# Side-chain swaps in a nanobody against a response regulator

The target was a response regulator transcription factor from Pseudomonadota, possibly a single domain of it: MLRILLVEDEPDIAFVASVALEDAGYHVTLASDGKEGLEMALQDQPELVLTDFMMPRLTGLEMIARLRDAGFHNPVVLATSVPEVSLPPLRPHYDAYLAKPYSIAQLLCTVGAFHVPPDVRSP

The starting binder was a nanobody, numbered sequentially along its chain: QVQLQESGGGLVQAGGSLRLSCAASGTIFPDSPMGWYRQAPGKEREFVAAINSGGRSGYADSVKGRFTISRDNAKNTVYLQMNSLKPEDTAVYYCAVMILSALTGTLKTYWGQGTQVTVSS

Folding the sequences together gives this model.
Amino acid sequence: MLRILLVEDEPDIAFVASVALEDAGYHVTLASDGKEGLEMALQDQPELVLTDFMMPRLTGLEMIARLRDAGFHNPVVLATSVPEVSLPPLRPHYDAYLAKPYSIAQLLCTVGAFHVPPDVRSP
Amino acid sequence: QVQLQESGGGLVQAGGSLRLSCAASGTIFPDSPMGWYRQAPGKEREFVAAINSGGRSGYADSVKGRFTISRDNAKNTVYLQMNSLKPEDTAVYYCAVMILSALTGTLKTYWGQGTQVTVSS
């Protein structure tokens, strides 16, 4: 059973994404900001992290940087309305970018590319 | 185990208002997000609004400025105030709540049976 940590402080986006992921057979945990997301990812070791960028206290990119520094190597998807070309040029490694607003189909396609089982090849 | 009771649906003329209520029983307060979806005949289920335990809310673009979600944590009840109703708002409205599993730490969504809203032109 694939476990996804969703880091999202907008309740409408969090609700819609959680329902869509659950319907597709994923198990979802939810963090409402980057500090909570960092703590939960390190504690629970989810198979994938889906995070917003623009969050209070700790941005998604700052959270990813701390996760990588702490040895978290599972896939991370950055979902944001900030165009990818406008992101800071010196930034931590994320495995995919998902432009907001996104459809349920785009969400599921992006997440599905990173099947968590060790035998699933990722591009 | 979780029971959701919706009320407040009915027939209303375009431009009118309705207030939907959804009372939840079980261990869902204060940590459960609550929300509303709707489904018109022949269409897919569509997100309408959600509210978290702290009162922060979010809306689908199609209803922003016309609909207001609120909750009464003491009564485990979520409300949807629907103003300036249009025929396009005609649908069955479903209450939803997300319950955190104590064993797995993951969310499960529970759905009400729905209440019909019909907006006549």
């Amino acid at each position: 059973m694939l476990r996804i940590l969703l880091v999202e402080d907008e309740p409408d986006i969090a609700f819609v994404a959680s329902v869509a992921l659950e319907d597709a057979g994923y198990h979802v945990t939810l963090a409402s900001d980057g500090k909570e997301g960092l703590e939960m990812a390190l504690q629970d070791q989810p198979e994938l992290v889906l995070t917003d960028f623009m969050m209070p206290r700790l941005t998604g990119l700052e959270m990813i940087a701390r996760l990588r520094d702490a040895g978290f190597h599972n896939p991370v998807v950055l979902a944001t309305s900030v165009p990818e070309v406008s992101l800071p040029p010196l930034r931590p490694h994320y495995d995919a970018y998902l432009a907001k607003p996104y459809s349920i189909a785009q969400l599921l396609c992006t997440v599905g590319a990173f099947h968590v089982p060790p035998d699933v090849r990722s591009p | 185990q979780v029971q959701l009771q919706e009320s407040g649906g009915g027939l209303v003329q375009a431009g009118g208002s309705l207030r939907l209520s959804c009372a939840a029983s079980g261990t869902i307060f204060p940590d459960s997000p609550m929300g509303w979806y709707r489904q018109a005949p022949g269409k897919e289920r569509e997100f309408v609004a959600a509210i978290n335990s702290g009162g922060r809310s979010g809306y689908a673009d199609s209803v922003k400025g016309r609909f207001t979600i609120s909750r009464d944590n003491a009564k485990n009840t979520v409300y949807l105030q629907m103003n300036s109703l249009k025929p396009e708002d005609t649908a069955v409205y479903y209450c939803a709540v997300m319950i955190l599993s104590a064993l797995t730490g993951t969310l499960k969504t529970y759905w009400g049976q729905g209440t019909q809203v019909t907006v006549s032109s």

All structures were computed rather than measured, as was every verdict on whether a swap strengthened binding, weakened it or left it alone.

## Tyrosine in place of Leu107

With tyrosine in place of Leu107 in the binder's CDR3, the variant ranked far worse than its parent, the starting design. Leucine had formed a backbone hydrogen bond with the target's strand residue Val28 and rested against its Leu30. The variant could not be placed reliably on the target, perhaps because a ring was too bulky beside that strand.

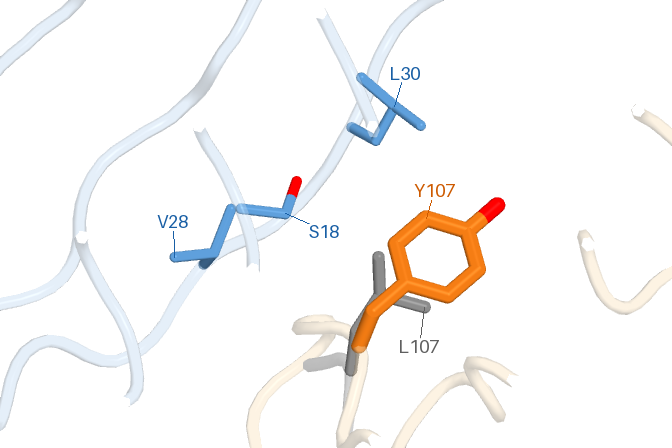
Tyrosine (orange) in place of Leu107 (gray), overlaid on the parent's pose, with target Ser18, Val28 and Leu30 (blue). Each close-up shows one of several predicted models, with close polar atoms joined by dashes; the discussion ignores those that don't recur across predictions.

## Serine in place of Gly58, leucine in place of Met98, leucine in place of Thr109

Serine in place of Gly58 (CDR2), with leucine in place of both Met98 and Thr109 (CDR3), sent predicted affinity steeply down. Gly58 had grazed the target's Pro11 and Asp12, Met98 had lain against its Phe15 and Ser18, and Thr109 had hydrogen-bonded to its Glu22. Leucine lacks threonine's hydroxyl, but with no dependable complex to inspect, no single swap could be blamed.

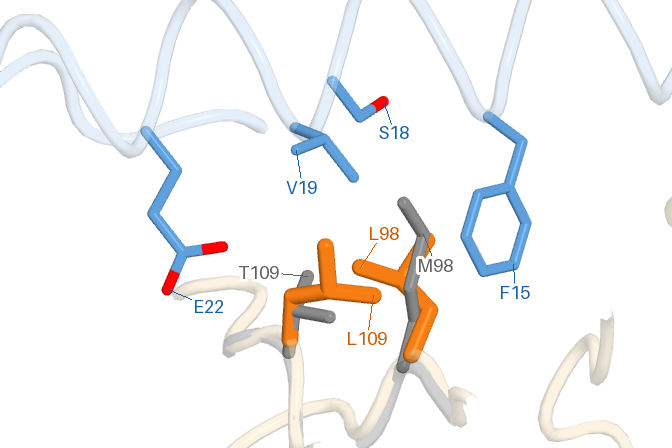
Leucines in place of Met98 and Thr109, overlaid on the parent's pose, with target Phe15, Ser18, Val19 and Glu22.

## Isoleucine in place of Tyr59

Isoleucine in place of Tyr59, in CDR2, came out far behind in the prediction, and its binding mode was uncertain. The tyrosine had only brushed the target's Asp12, so the contacts did not explain the loss.

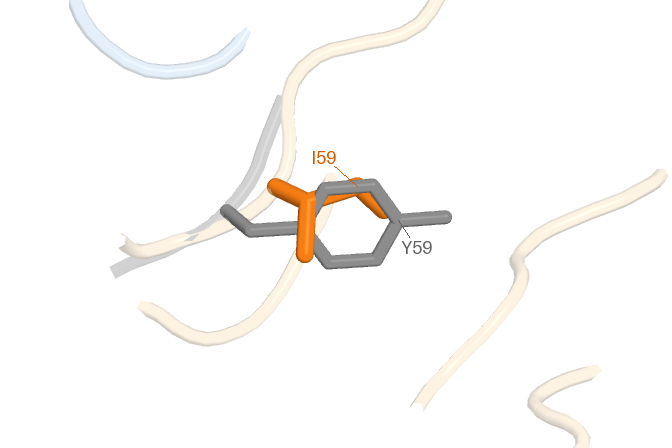
Isoleucine in place of Tyr59, with no target residue near enough to draw.

## Proline in place of Gly35

Proline in place of Gly35, in CDR1, was expected to hurt badly. The glycine had sat just within reach of the target's Phe15, and no convincing complex emerged without it. Proline adds bulk and removes a backbone hydrogen-bond donor, so it may have crowded Phe15 or disturbed the nanobody's fold.

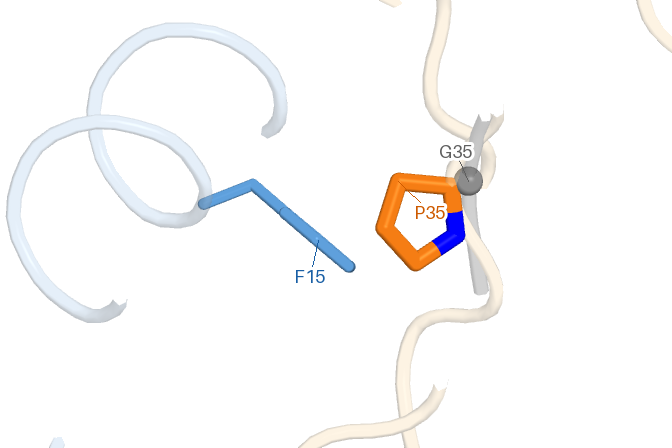
Proline in place of Gly35, overlaid on the parent's pose, with target Phe15.

## Isoleucine in place of Pro33, arginine in place of Thr104, valine in place of Leu107

A variant with isoleucine in place of Pro33 (CDR1), arginine in place of Thr104 and valine in place of Leu107 (both CDR3) ranked better and became the parent.

Ile33 lay against the target's Phe15, as proline had. Thr104 had lacked a consistent partner, whereas Arg104 formed a salt bridge with the target's Asp44, despite coming near the like charge of its Arg3. Val107 kept the backbone bond to the target's Val28 and leaned on that residue instead of Leu30. The binder's Gly105 also gained a backbone hydrogen bond to target Leu30, and its Phe47 reached target Phe15. Closer strand pairing and the new charge pair were both plausible contributors, but no swap was tested alone.

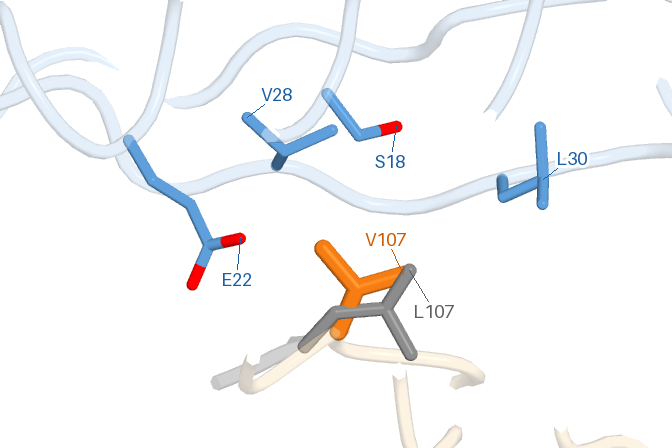
Valine in place of Leu107, with target Ser18, Glu22, Val28 and Leu30.

## Phenylalanine in place of Met98

Phenylalanine in place of Met98 was far inferior by the score and gave no trustworthy pose. The flexible methionine had fitted against Phe15 and Ser18 on the target's helix. A rigid ring, though also hydrophobic, was probably the wrong shape for that space.

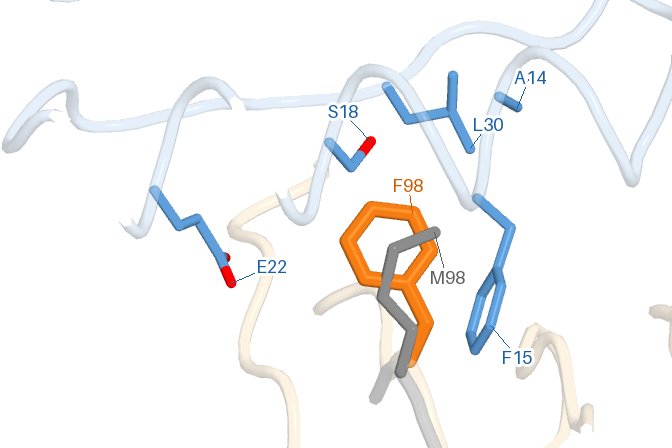
Phenylalanine in place of Met98, with target Ala14, Phe15, Ser18, Glu22 and Leu30.

## Serine in place of Arg56, leucine in place of Met98, glutamate in place of Thr106

Predicted affinity fell sharply with serine in place of Arg56 (CDR2), leucine in place of Met98 and glutamate in place of Thr106 (CDR3). Arg56 had made salt bridges with the target's Asp9 and Glu10, Met98 had covered its Phe15, and Thr106 had touched its His27. The swaps made the binder more negative against an acidic surface, a possible liability, but the unresolved pose left the cause open.

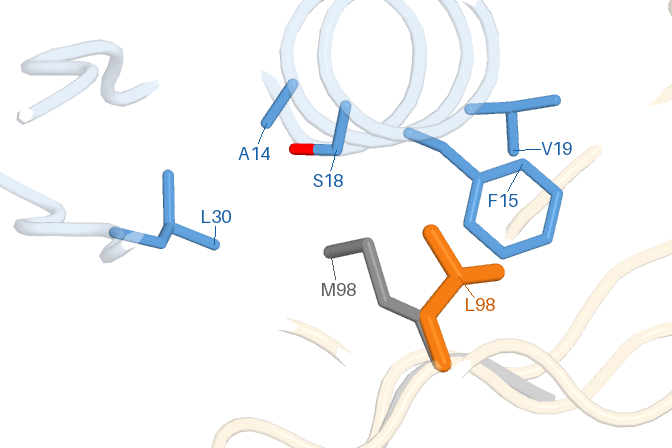
Leucine in place of Met98, overlaid on the parent's pose, with target Phe15, Ser18, Val19 and Leu30.

## Serine in place of Phe29, asparagine in place of Ile99, glutamate in place of Thr106

Combining serine in place of Phe29 (CDR1), asparagine in place of Ile99 (CDR3) and glutamate in place of Thr106 put the variant far behind, without a credible complex. Only Thr106 had consistently met the target, at His27. The other two hydrophobic residues may have supported the binder's loops, but their effect could not be separated from the glutamate's.

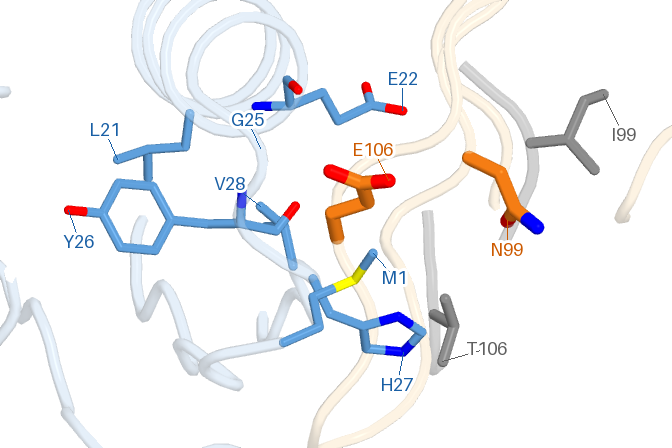
Glutamate in place of Thr106 and asparagine in place of Ile99, overlaid on the parent's pose, with target Glu22, Tyr26, His27 and Val28.

## Isoleucine in place of Ser101

Isoleucine in place of Ser101, in CDR3, ranked about level with the parent and was not kept. Neither side chain held a lasting contact with the target, so the added hydrophobic surface apparently had nothing to cover.

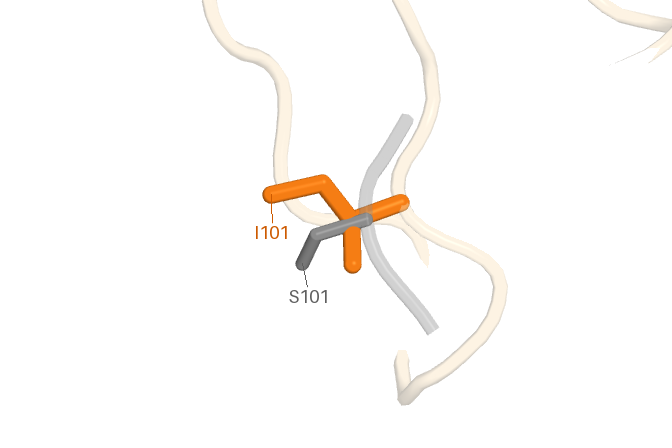
Isoleucine in place of Ser101, with no target residue in drawing range.

## Glutamine in place of Gly35, proline in place of Ala96, serine in place of Gly105

Glutamine in place of Gly35, proline in place of Ala96 (CDR3) and serine in place of Gly105 together ranked far worse. Gly35 and Ala96 had bordered the target's Phe15, while Gly105 had paired with the backbone of its Leu30. Each swap enlarged a small residue, so crowding was a reasonable guess, though the pose was too uncertain to show where.

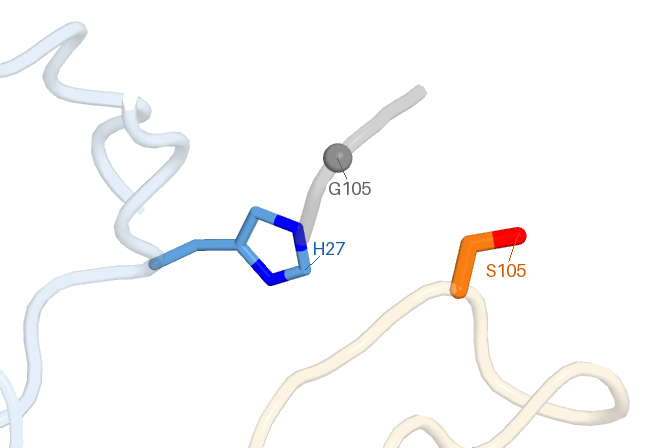
Serine in place of Gly105, overlaid on the parent's pose, with target His27.

## Phenylalanine in place of Ile33, asparagine in place of Arg104, lysine in place of Gly105

With phenylalanine in place of Ile33, asparagine in place of Arg104 and lysine in place of Gly105, predicted affinity dropped heavily and no reliable pose remained. The swaps brought a ring beside the target's Phe15, removed the charge that had paired with its Asp44, and added a long side chain where glycine had bonded to its Leu30. Any of these might have mattered.

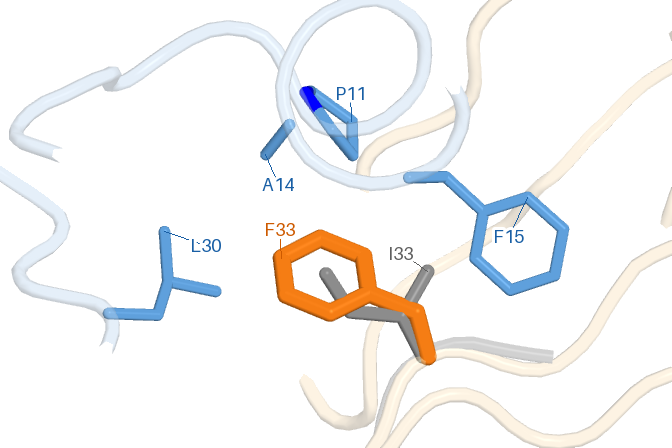
Phenylalanine in place of Ile33, overlaid on the parent's pose, with target Pro11, Ala14, Phe15 and Leu30.

## Arginine in place of Leu100

Arginine in place of Leu100, in CDR3, came out far ahead in the prediction and was carried forward in the new parent. Leucine had simply rested on the target's Leu30. Arginine hydrogen-bonded to that residue's backbone and formed a salt bridge with the target's Glu36, on a helix. Its length and charged tip seemed to suit a site offering both kinds of partner.

Packing also spread elsewhere: the binder's Tyr37, Ala50 and Val107 gained contact with the target's Val19, Asp12 and Leu30, respectively.

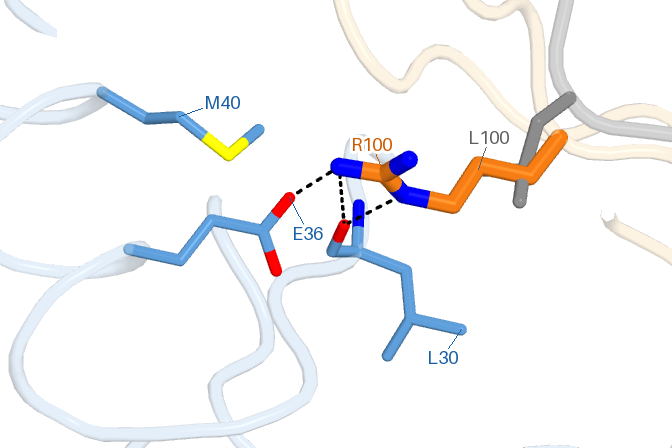
Arginine in place of Leu100, with target Leu30, Glu36 and Met40.

## Isoleucine in place of Ser101, beside Arg100

On the new parent, isoleucine in place of Ser101 was inferior by the score. Again neither residue engaged the target steadily, and the contacts did not explain why a formerly neutral swap now carried a cost.

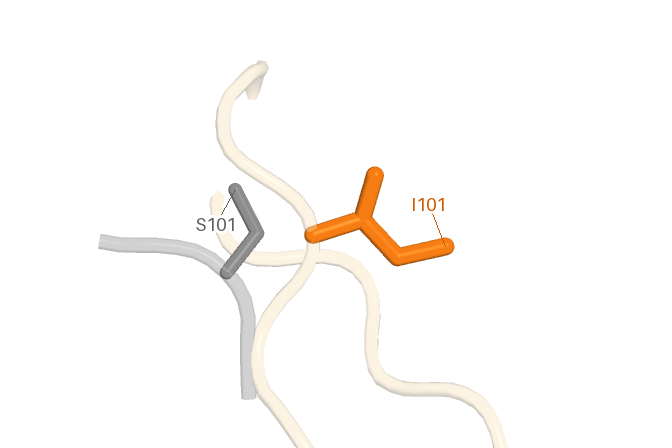
Isoleucine in place of Ser101, with no target residue close enough to show.

## Serine in place of Arg56

Serine in place of Arg56, this time alone, left predicted affinity essentially unchanged and was not adopted. Serine still touched the target's Pro11 but lost the salt bridges to its Asp9 and Glu10. Those loop charges evidently added little in this parent, perhaps because water competes well for exposed ion pairs.

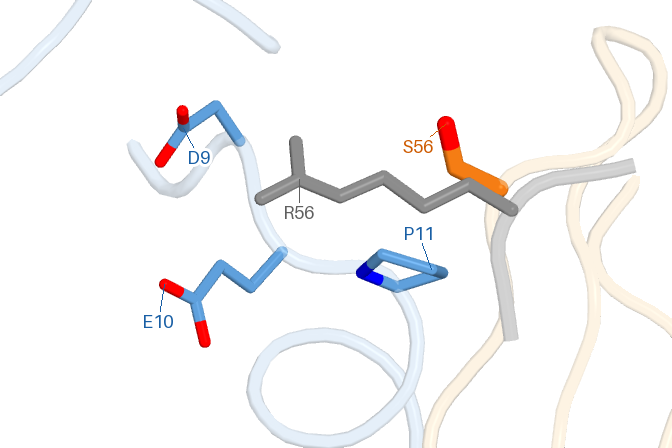
Serine in place of Arg56, with target Asp9, Glu10 and Pro11.

## Tyrosine in place of Arg100

Tyrosine in place of Arg100 ranked worse. The ring lay against the target's Leu30, but arginine's hydrogen bond and its salt bridge to target Glu36 were gone. The binder's Gly105 and Thr109 also lost their backbone bonds to target Leu30 and Glu22, and Thr109 left target Val19. New contacts from Arg104 to the target's Met40 and Gln43, and from Val107 to its Thr29, apparently did not compensate.

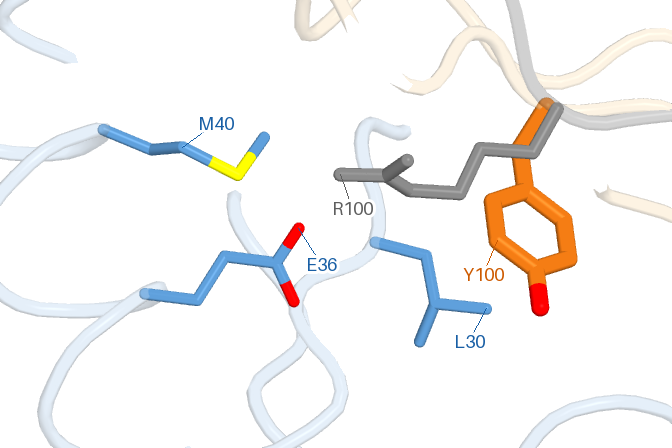
Tyrosine in place of Arg100, with target Leu30, Glu36 and Met40.

## Aspartate in place of Gly35, leucine in place of Met98, valine in place of Lys108

Aspartate in place of Gly35, leucine in place of Met98 and valine in place of Lys108 (CDR3) were together expected to hurt severely, and the complex could not be modelled with confidence. Gly35 and Met98 had flanked the target's Phe15, while Lys108 had only skimmed its Glu22. Burying a charge beside Phe15 would probably be costly. Leucine at 98 again accompanied a large loss, but was never tested alone.

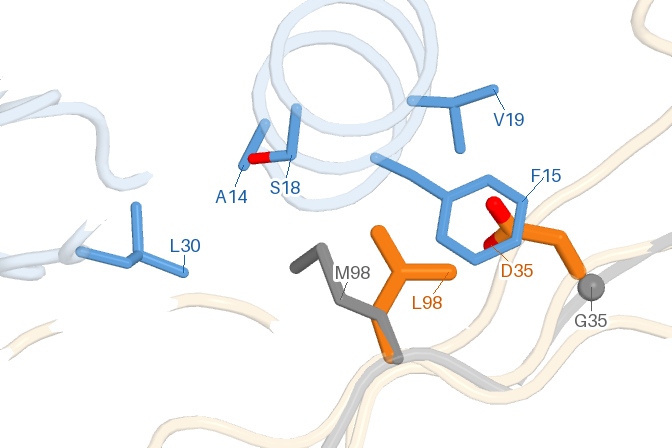
Leucine in place of Met98 and aspartate in place of Gly35, overlaid on the parent's pose, with target Phe15, Ser18 and Val19.

## Tryptophan in place of Arg100

Predicted affinity fell with tryptophan in place of Arg100. Like leucine and tyrosine, it offered packing against the target's Leu30 without arginine's polar bonds. The binder's Ala50 and Val107 also lost touch with target Asp12 and Leu30. The series suggested that charge and hydrogen bonding mattered more here than hydrophobic area.

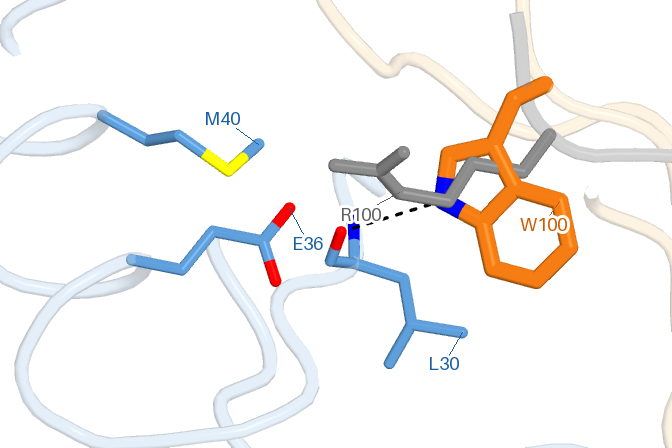
Tryptophan in place of Arg100, with target Leu30, Glu36 and Met40.

## Serine in place of Gly105

Serine in place of Gly105, by itself, came out far behind in the prediction. It kept the backbone bond to the target's Leu30 and added contact with its Met40, while the binder's Ala50 and Thr109 drew away from target Asp12 and Val19. These modest changes hardly explained so large a loss; the loop may have needed glycine's backbone freedom.

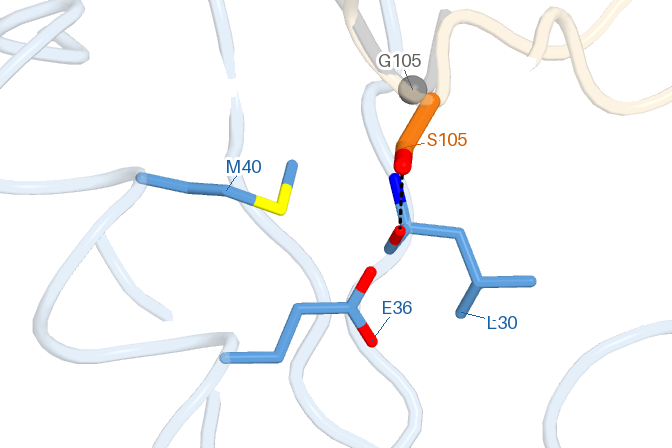
Serine in place of Gly105, with target Leu30, Glu36 and Met40.

## What the target asked of a binder

The best design carried Ile33, Arg100, Arg104 and Val107, ranked far better than the start, and had a confidently predicted interface.

Its sequence was: QVQLQESGGGLVQAGGSLRLSCAASGTIFPDSIMGWYRQAPGKEREFVAAINSGGRSGYADSVKGRFTISRDNAKNTVYLQMNSLKPEDTAVYYCAVMIRSALRGTVKTYWGQGTQVTVSS

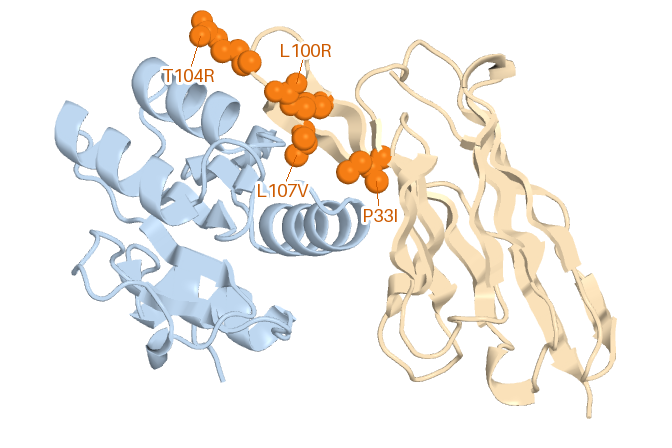
The final complex, with the target pale blue, the binder pale orange and the side chains that differ from the start as orange spheres.

The predictions favored a close hydrophobic fit around the target's helical Phe15 and Val19. The binder's Ile33, Tyr37, Phe47, Ala50, Ala96, Met98 and Trp111 supplied it, with flexible methionine preferred at 98 and glycine at neighboring position 35. Along the target's strand, they favored backbone pairing with Val28 and Leu30, through an aliphatic residue at binder position 107 and glycine at 105.

At the acidic rim, the clearest predicted preference was arginine at binder position 100, reaching the target's Glu36 and Leu30 backbone. Arg104 paired with target Asp44, although its benefit was never isolated. Thr109 and Arg45 met target Glu22 and Asp23, while Arg56's salt bridges appeared dispensable.

The predictions argued against aromatic rings at binder positions 98, 100 and 107, proline at 35, and even a side chain as small as serine's at 105. They also favored keeping Tyr59 and, beside Arg100, Ser101, although both made little or no contact with the target.